# Designing an antibody Fv against ComFB

The target is the competence protein ComFB from Anaerosolibacter, or possibly one domain of it. The site is a mostly helical surface that mixes hydrophobic, polar and charged side chains.

Target sequence: MTIQNYTEVLVAEVMMEYMKHYGLDGDENRKADVLATVLNKLPQRYFLSTSSEGEKKAFLLDKQLRMKALIEIASAVADIGK

Starting Fv: VH: QVQLQESGPGLVKPSETLSLTCTVSGGSISSDDNTLGWIRQPPGKGLEWIGSIYNGRVTAYNPSLKSRVTISVDTSKNQFSLKMNSMTAADTAVYYCARRDPSEFSPSGRGDYGVFNYWGQGTLVTVSS VL: QSALTQPPSVSGAPGQRVAISCTGSSADNVFDGDVHWYQQLPRTAPKLLIYGDDERLSGVPDRFSGSQSGTSASLVITGLQPEDEADYFCQSLEFISMRAVFGTGTKVTVL

Backbone model:
């Protein structure tokens, strides 16, 4: 039985969906910088490996959390040099 | 109670710059989860979003207006502003400032960052020579 | 940038039910965010009625209800009252551009 912070999973998914729009594709150092910045501004959400798959999926599909992550990504991209 | 009020000129000459200010009373504009926006409505027509500032940091503009629009915030005065360059007769409209403030939303059903629950009364801006 | 599509007008007698549709005009017609609904009385600012597809703001009568199916949204007014005569706008948020998109507006006439 393991634990995982699903906020990391959510932010990674949002970054993958929108990375071309923010000019992050192909720049692993900048992606890491943005990811770290965003994760330090969002609350953690830990699940157990045995937690309900339905609850994990519901968390990842939360439109308000996904938009909050997108705003923080956009802010971090603007703050971190291009 | 939170109130928004637009102020600025009601008449603008063609090619000039429109400058409007929205003053917020009854609550601070500086917080996370707030959206500050400008929307206009030509007489007898629908609503057109001009632009928004999300969480006081991220600005987005209507692509058709982006080249000539700037939105800014002055938290010390509890105000946010619209500048629109190169005004033409097609820009004649009622201009509204608006705000998302999640304090009225239910905890389980919070509105997304694009919804506006507070609006100013609107100010008519006429572009005429 | 395309507005969300609404019928230009709907009408009903007092006590009847009217429904206002709202559809995306993007290539896939799918809403990214939730759909919100505003009422605009003549010569006044818009007023939020429904947020988050189906949540009524405090003070909004329960005869107003909203729903969303992913490709279409609807505002339903039951028990139509004379004071419900107004323009109604839907609105959603495009996530990638962070753009608010308003519907074309629907005039509700109470006969």
């Amino acid at each position: 039985m393991t634990i995982q912070n699903y906020t990391e999973v959510l932010v990674a998914e949002v970054m993958m969906e929108y990375m071309k729009h923010y000019g992050l594709d192909g720049d692993e150092n900048r992606k890491a910088d943005v990811l770290a910045t965003v994760l330090n501004k969002l609350p953690q959400r830990y699940f157990l490996s045995t937690s309900s798959e339905g609850e994990k999926k519901a968390f990842l599909l939360d439109k308000q959390l996904r938009m909050k992550a997108l705003i923080e990504i956009a802010s971090a991209v603007a703050d971190i040099g291009k | 109670q939170v109130q928004l009020q637009e102020s600025g000129p009601g008449l603008v000459k063609p090619s000039e710059t429109l400058s409007l200010t929205c003053t917020v009373s009854g609550g601070s504009i500086s917080s996370d989860d707030n959206t500050l926006g400008w929307i206009r409505q030509p007489p007898g027509k629908g609503l057109e979003w001009i632009g928004s500032i999300y969480n006081g940091r991220v600005t987005a503009y209507n692509p058709s207006l982006k080249s000539r629009v700037t939105i800014s915030v002055d938290t010390s005065k509890n105000q946010f502003s619209l500048k629109m360059n190169s005004m033409t007769a097609a820009d004649t409209a009622v201009y509204y400032c608006a705000r998302r403030d999640p304090s009225e939303f239910s905890p389980s059903g919070r509105g997304d960052y694009g919804v506006f629950n507070y609006w100013g009364q609107g100010t008519l801006v006429t572009v005429s020579s | 940038q395309s507005a969300l599509t609404q019928p230009p007008s709907v009408s009903g007698a007092p006590g009847q039910r009217v429904a206002i549709s709202c559809t995306g005009s993007s290539a896939d017609n799918v809403f990214d965010g939730d759909v919100h609904w505003y009422q605009q009385l003549p010569r006044t600012a818009p007023k939020l009625l429904i947020y988050g597809d189906d949540e009524r703001l405090s003070g909004v009568p329960d005869r107003f209800s909203g729903s969303q199916s992913g490709t279409s949204a609807s505002l339903v007014i039951t028990g139509l009252q004379p004071e419900d005569e107004a323009d109604y706008f839907c609105q959603s948020l495009e996530f990638i551009s962070m753009r608010a998109v308003f519907g074309t507006g629907t005039k509700v006439t109470v006969l």

Every structure and every effect on binding here comes from computational prediction, not measurement. Numbering runs sequentially along each chain. Binder residues are marked heavy-chain or light-chain, and unmarked residues belong to the target. Each round is compared with the baseline, the best design so far, and its substitutions are dropped unless they improve on it.

## CDR-H2 and the charged contacts

Round 1. Do heavy-chain R57L and V58I with light-chain D34R make a tighter or a looser binder than the baseline?

Result: Far looser, by prediction. Heavy-chain L57 trades a salt bridge with E72 for packing against S75 and A78, and heavy-chain I58 loses I71. Light-chain R34 meets Q64 instead of pairing with K63. Heavy-chain D33 also loses its bridge to K68, so lost charge pairing is a plausible cause.

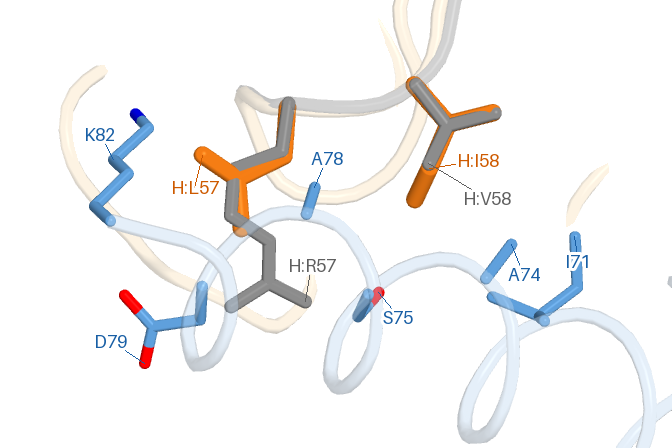
Heavy-chain V58I and R57L near I71, A74, S75 and A78, with the old binder overlaid on the new pose, old side chains gray, new ones orange and target residues blue. Each close-up shows one of several predicted models, with close polar atoms joined by dashes; some don't hold up in repeat predictions, and the text doesn't count them.

Round 2. How do heavy-chain R57W and light-chain D34E alter the interaction?

Result: The modelled interaction is greatly diminished. Tryptophan gives up the E72 bridge and only grazes S75, A78 and D79. Glutamate keeps the negative charge, yet leaves K63 for Q64, suggesting that reach matters as well as charge.

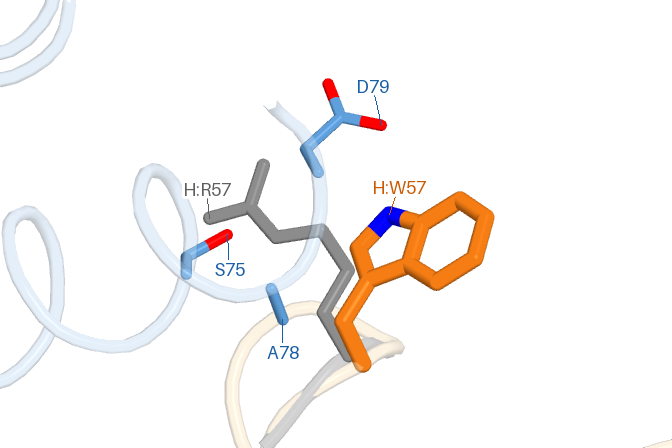
Heavy-chain R57W near S75, A78 and D79, with the old binder overlaid on the new pose.

## The heavy-chain loops around I71

Round 3. Would heavy-chain Y54R and Y113A change binding?

Result: Yes, it is predicted to be much weaker. Arginine keeps the I71 contact and adds polar links to E72 and S75. Alanine, however, scarcely reaches the target where tyrosine covered M67, K68 and I71, and the pose shifts.

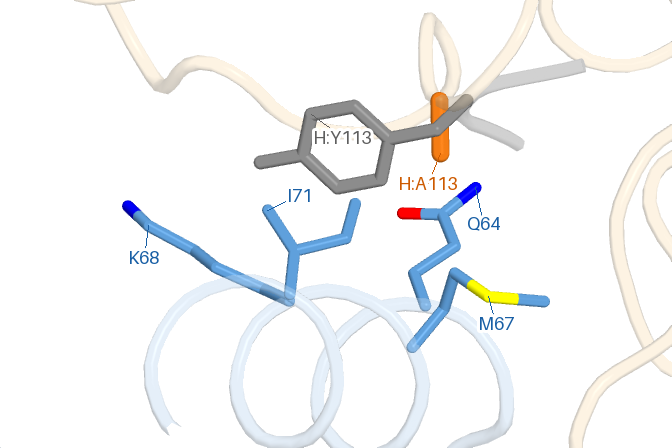
Heavy-chain Y113A with Q64, M67, K68 and I71.

Round 4. Is the variant with heavy-chain Y54T and Y113V tighter or looser?

Result: Neither; predicted affinity roughly matches the baseline. Both smaller side chains largely give up I71, but valine still packs against M67 and K68. A new hydrogen bond from heavy-chain N55 to S75 may help offset the losses, which include the K68 and E72 salt bridges.

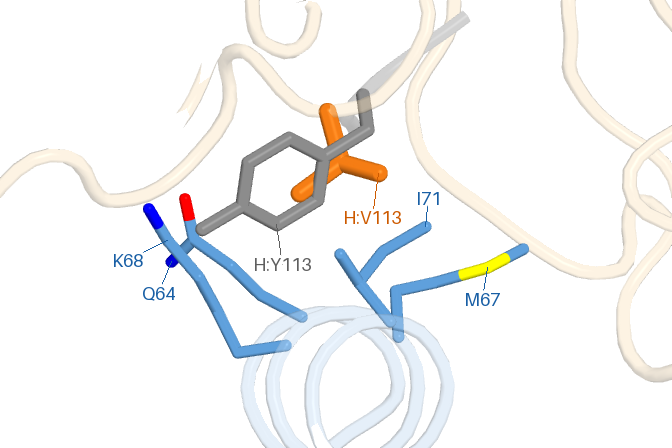
Heavy-chain Y113V with Q64, M67, K68 and I71.

Round 5. What do heavy-chain V58N and light-chain D32N and G33S do to the interaction?

Result: They sharply diminish it in the model, leaving no reliable pose. The valine lay against I71, A74 and S75, a patch probably ill suited to polar asparagine. Both light-chain positions only brushed K63, but they may also contribute.

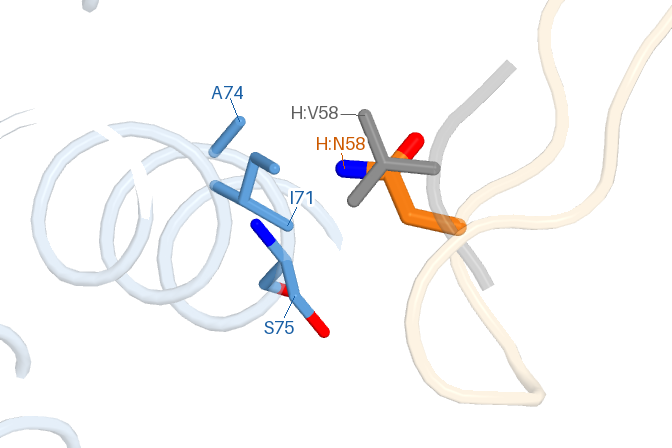
Heavy-chain V58N with I71, A74 and S75.

Round 6. Would the Fv bind differently with heavy-chain Y54I, N55F and Y113V?

Result: Yes, far more weakly, as computed. All three positions still touch I71, but the valine and heavy-chain D33 both lose K68. Round 4 tolerates the same valine, which points toward the CDR-H2 substitutions or their combination with it.

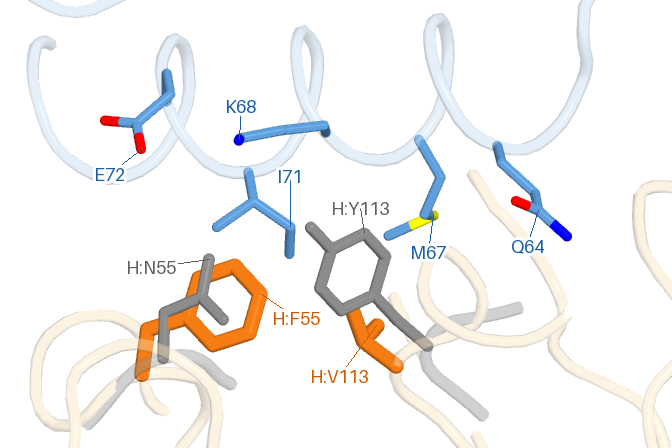
Heavy-chain Y113V and N55F with M67, K68, I71 and E72.

## Both chains around M67 and K68

Round 7. Do heavy-chain Y54R, D112W and Y113E tighten or loosen binding?

Result: Predicted binding is far looser, with no dependable pose. Two tyrosines that packed on I71 become charged, which probably suits that hydrophobic surface poorly. Tryptophan adds bulk where aspartate had no steady contact.

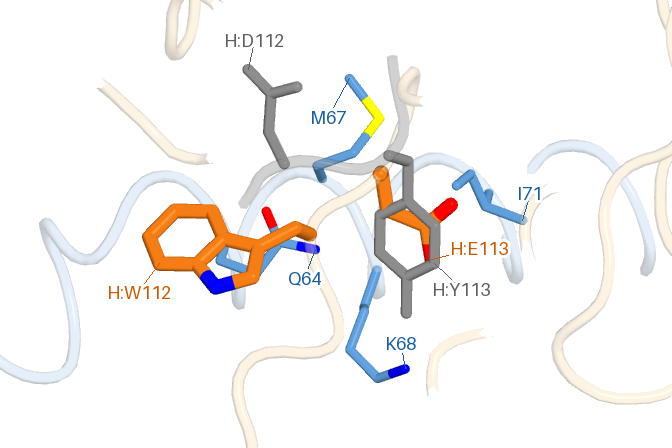
Heavy-chain Y113E and D112W with Q64, M67, K68 and I71.

Round 8. How does the interaction respond to heavy-chain D33P and light-chain F95N?

Result: It is predicted to weaken greatly, and the pose is uncertain. Proline cannot bridge to K68, and asparagine replaces a ring resting on K63 and M67. Round 4 tolerates losing that bridge, so the missing ring or proline's rigidity seems the likelier cause.

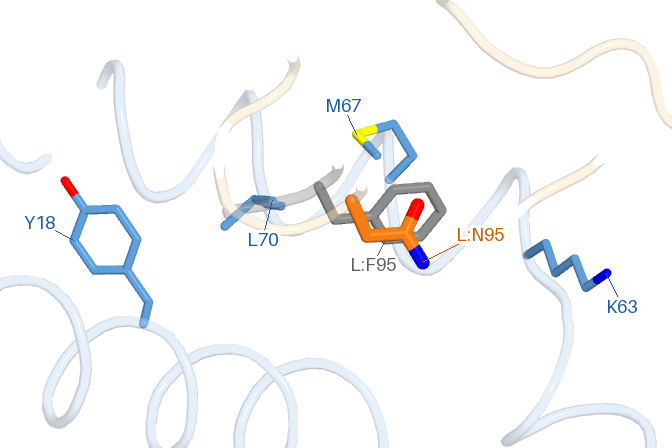
Light-chain F95N with Y18, K63, M67 and L70.

Round 9. Would heavy-chain Y113L and light-chain F31L make any difference?

Result: Yes, expected binding is much weaker, and no trustworthy pose emerges. The tyrosine covered M67, K68 and I71, while the phenylalanine only skimmed K63. Since valine can replace this tyrosine in round 4, the contacts do not explain the drop.

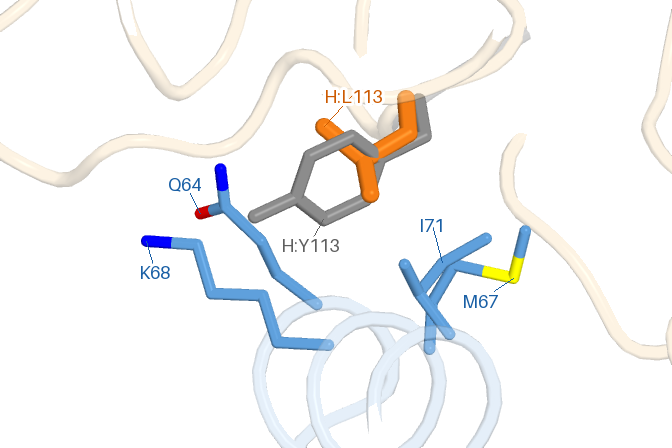
Heavy-chain Y113L with Q64, M67, K68 and I71.

Round 10. Is binding tighter or looser with heavy-chain Y113K and light-chain G33R and I96N?

Result: Far looser in the model, which cannot place the Fv reliably. The new positive charges may be repelled by K68 and K63. Asparagine also replaces an isoleucine that packed against Y18 and H21.

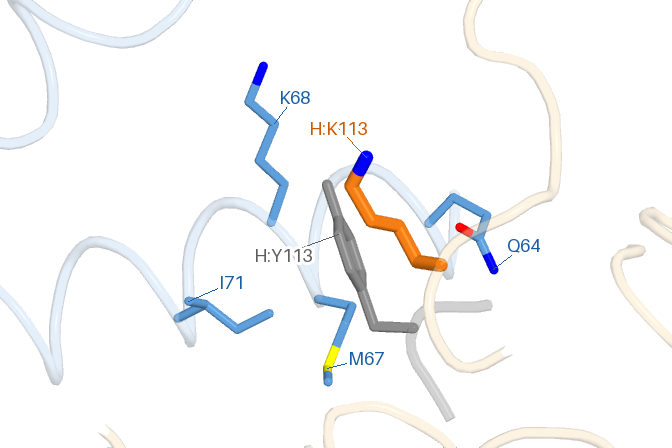
Heavy-chain Y113K with Q64, M67, K68 and I71.

Round 11. How do heavy-chain Y54K and light-chain G33Y and L93F affect the interaction?

Result: The computed interaction is greatly diminished, with no settled pose. Lysine replaces a ring on I71, while two new rings arrive where glycine grazed K63 and leucine met M67. Lost packing and crowding are both possible.

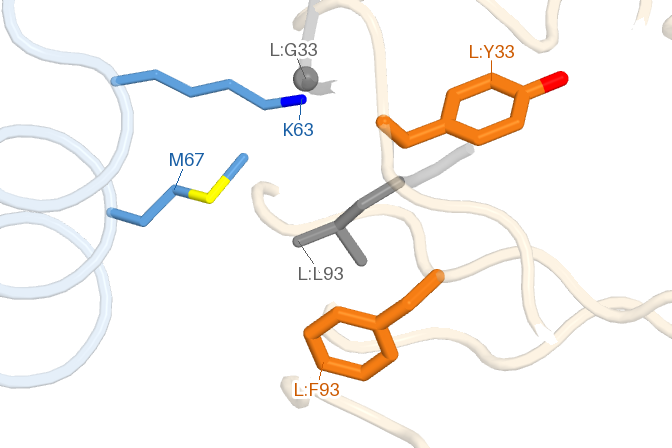
Light-chain G33Y and L93F with K63 and M67.

Round 12. Would heavy-chain D33L, Y54S and G111P change binding?

Result: Yes, it is predicted to be far weaker. Leucine exchanges the K68 bridge for contact with Q64, serine stays on I71, and proline brushes K63 where glycine brushed Q64. The pose shifts and heavy-chain Y113 loses K68 and I71, perhaps because proline reshapes CDR-H3.

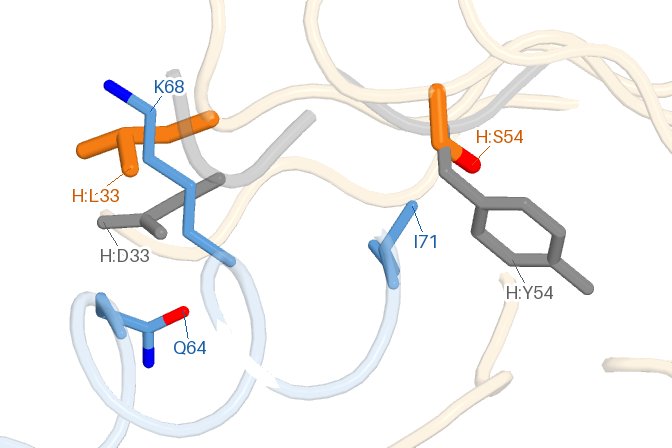
Heavy-chain D33L and Y54S near Q64, K68 and I71, with the old binder overlaid on the new pose.

Round 13. Do light-chain D32Y, G33Y and F95S give a tighter or a looser binder?

Result: Looser, by prediction. At positions that hardly reached K63, light-chain Y32 now hydrogen-bonds to E17 and light-chain Y33 packs against M67. Serine loses the phenylalanine's packing on K63 and M67, and the K68 and E72 bridges break, apparently outweighing the gains.

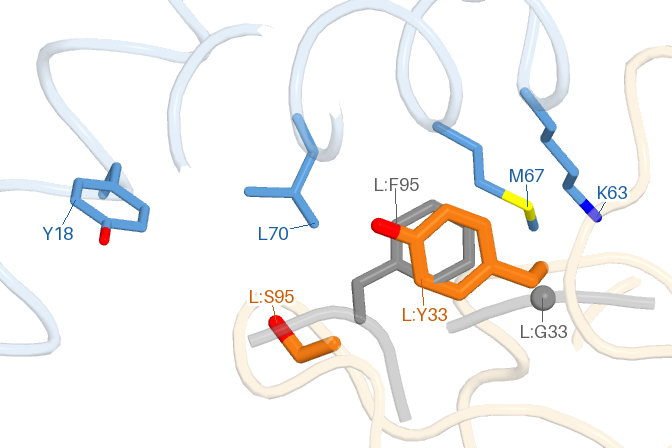
Light-chain F95S and G33Y with Y18, K63, M67 and L70.

## The helix from Q64 to I71

Round 14. What do heavy-chain S108R and D112N do to the interaction?

Result: The predicted interaction is greatly enhanced, and this variant becomes the baseline. Asparagine hydrogen-bonds to Q64, where aspartate had no steady partner, perhaps because an amide can donate as well as accept. Packing also extends from heavy-chain Y54 to M67, heavy-chain Y113 to Q64 and light-chain F95 to V14, although the K68 bridge goes. The arginine, like the serine before it, makes no lasting contact, but an indirect contribution remains possible.

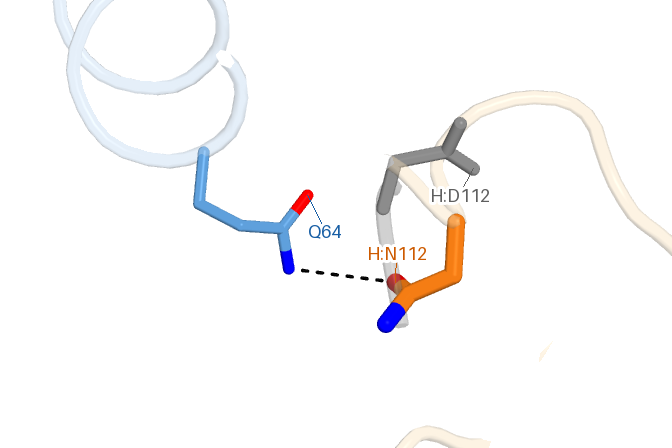
Heavy-chain D112N with Q64.

Round 15. Would the new baseline bind differently with heavy-chain Y54W and N55F and light-chain D32Q?

Result: Yes, more weakly in the model. Tryptophan keeps M67 and I71, phenylalanine keeps I71, and glutamine loses only a glancing touch on K63. These contacts leave the decline unexplained.

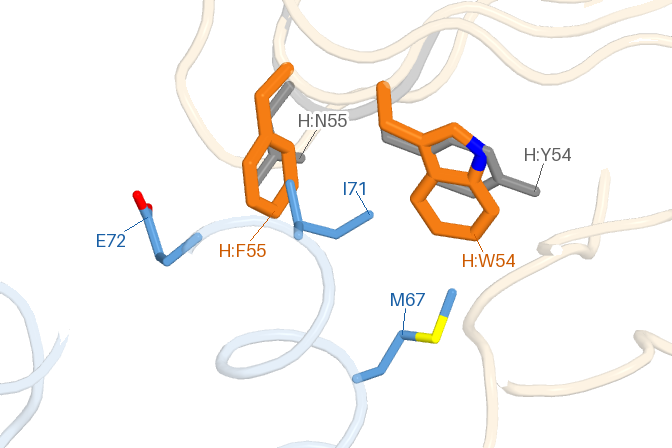
Heavy-chain Y54W and N55F with M67, I71 and E72.

Round 16. Is binding tighter or looser with heavy-chain Y54I and N112Q and light-chain F95D?

Result: Much looser, as computed, and the pose moves. Isoleucine loses M67, and glutamine holds Q64 only through a backbone hydrogen bond. Aspartate abandons the ring's contacts with V14, R66, M67 and L70, a largely nonpolar patch where burying a charge is probably costly.

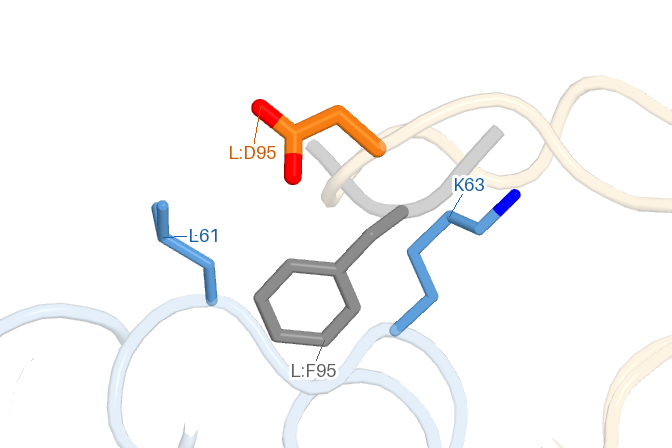
Light-chain F95D near L61 and K63, with the old binder overlaid on the new pose.

## The rim at H21, D62 and K63

Round 17. How do heavy-chain D32E and light-chain G33M and S97M alter the interaction?

Result: The modelled interaction is enhanced, and all three join the baseline. Light-chain M33 packs against K63 and M67, and light-chain M97 against H21, where the small residues hardly reached. Heavy-chain E32 has no steady contact, whereas the aspartate sat near the like-charged E72. Added packing and eased repulsion may both help.

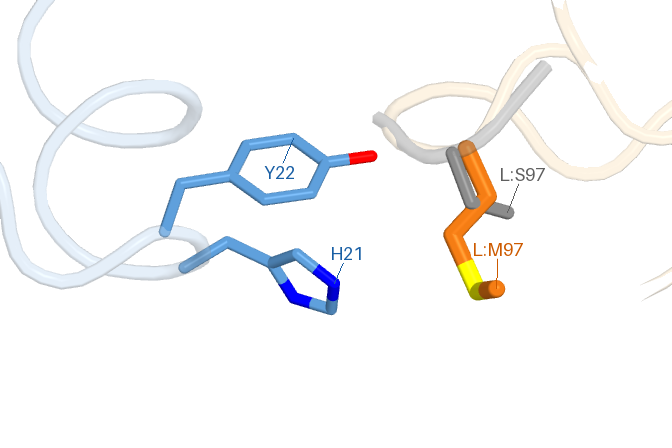
Light-chain S97M with H21 and Y22.

Round 18. Would heavy-chain R110D and light-chain M97P change binding?

Result: Yes, it is expected to weaken. Reversing the charge removes a salt bridge to D62 and leaves aspartate just grazing K68. Proline only skims H21 and Y22, where methionine packed against H21. Either loss could matter.

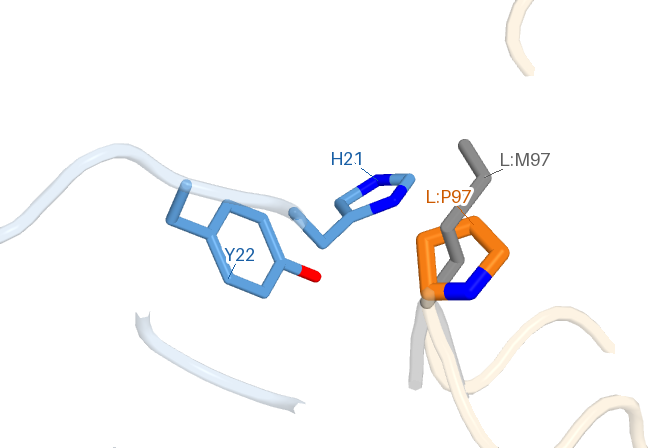
Light-chain M97P with H21 and Y22.

## The whole interface

The best design comes from round 17 and is predicted to bind far better than the start. It carries heavy-chain D32E, S108R and D112N with light-chain G33M and S97M.

Final Fv: VH: QVQLQESGPGLVKPSETLSLTCTVSGGSISSEDNTLGWIRQPPGKGLEWIGSIYNGRVTAYNPSLKSRVTISVDTSKNQFSLKMNSMTAADTAVYYCARRDPSEFSPRGRGNYGVFNYWGQGTLVTVSS VL: QSALTQPPSVSGAPGQRVAISCTGSSADNVFDMDVHWYQQLPRTAPKLLIYGDDERLSGVPDRFSGSQSGTSASLVITGLQPEDEADYFCQSLEFIMMRAVFGTGTKVTVL

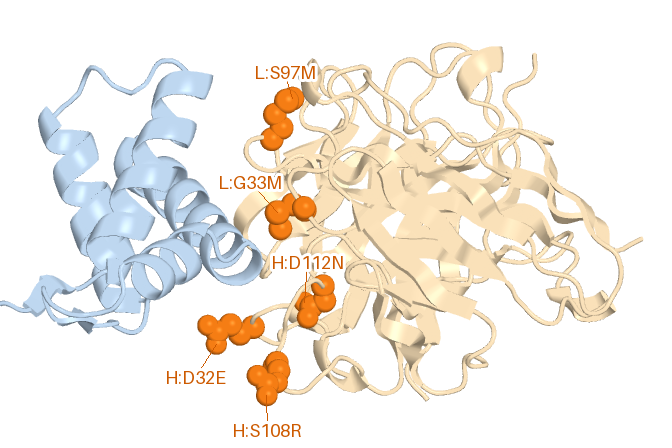
The final complex, with the target pale blue, the binder pale orange and side chains that differ from the start as orange spheres.

The predictions favor hydrophobic cover over M67, L70 and I71, supplied by heavy-chain Y54, V58 and Y113 and light-chain L93, F95 and M98. At the rim, they favor nonpolar side chains with enough reach: light-chain M33 at K63, and light-chain I96 and M97 at H21. The polar part suits a short amide, heavy-chain N112, facing Q64 alongside CDR-H3 backbone hydrogen bonds, and a positive charge, heavy-chain R110, facing D62. The starting salt bridges to K68 and E72 appear dispensable.

Because substitutions always come in groups, lessons about single positions remain inferences. With that caution, the predictions argue against polar replacements for light-chain F95, charges at heavy-chain positions 54 and 113, larger aromatic residues in CDR-H2, and new prolines in the contacting loops.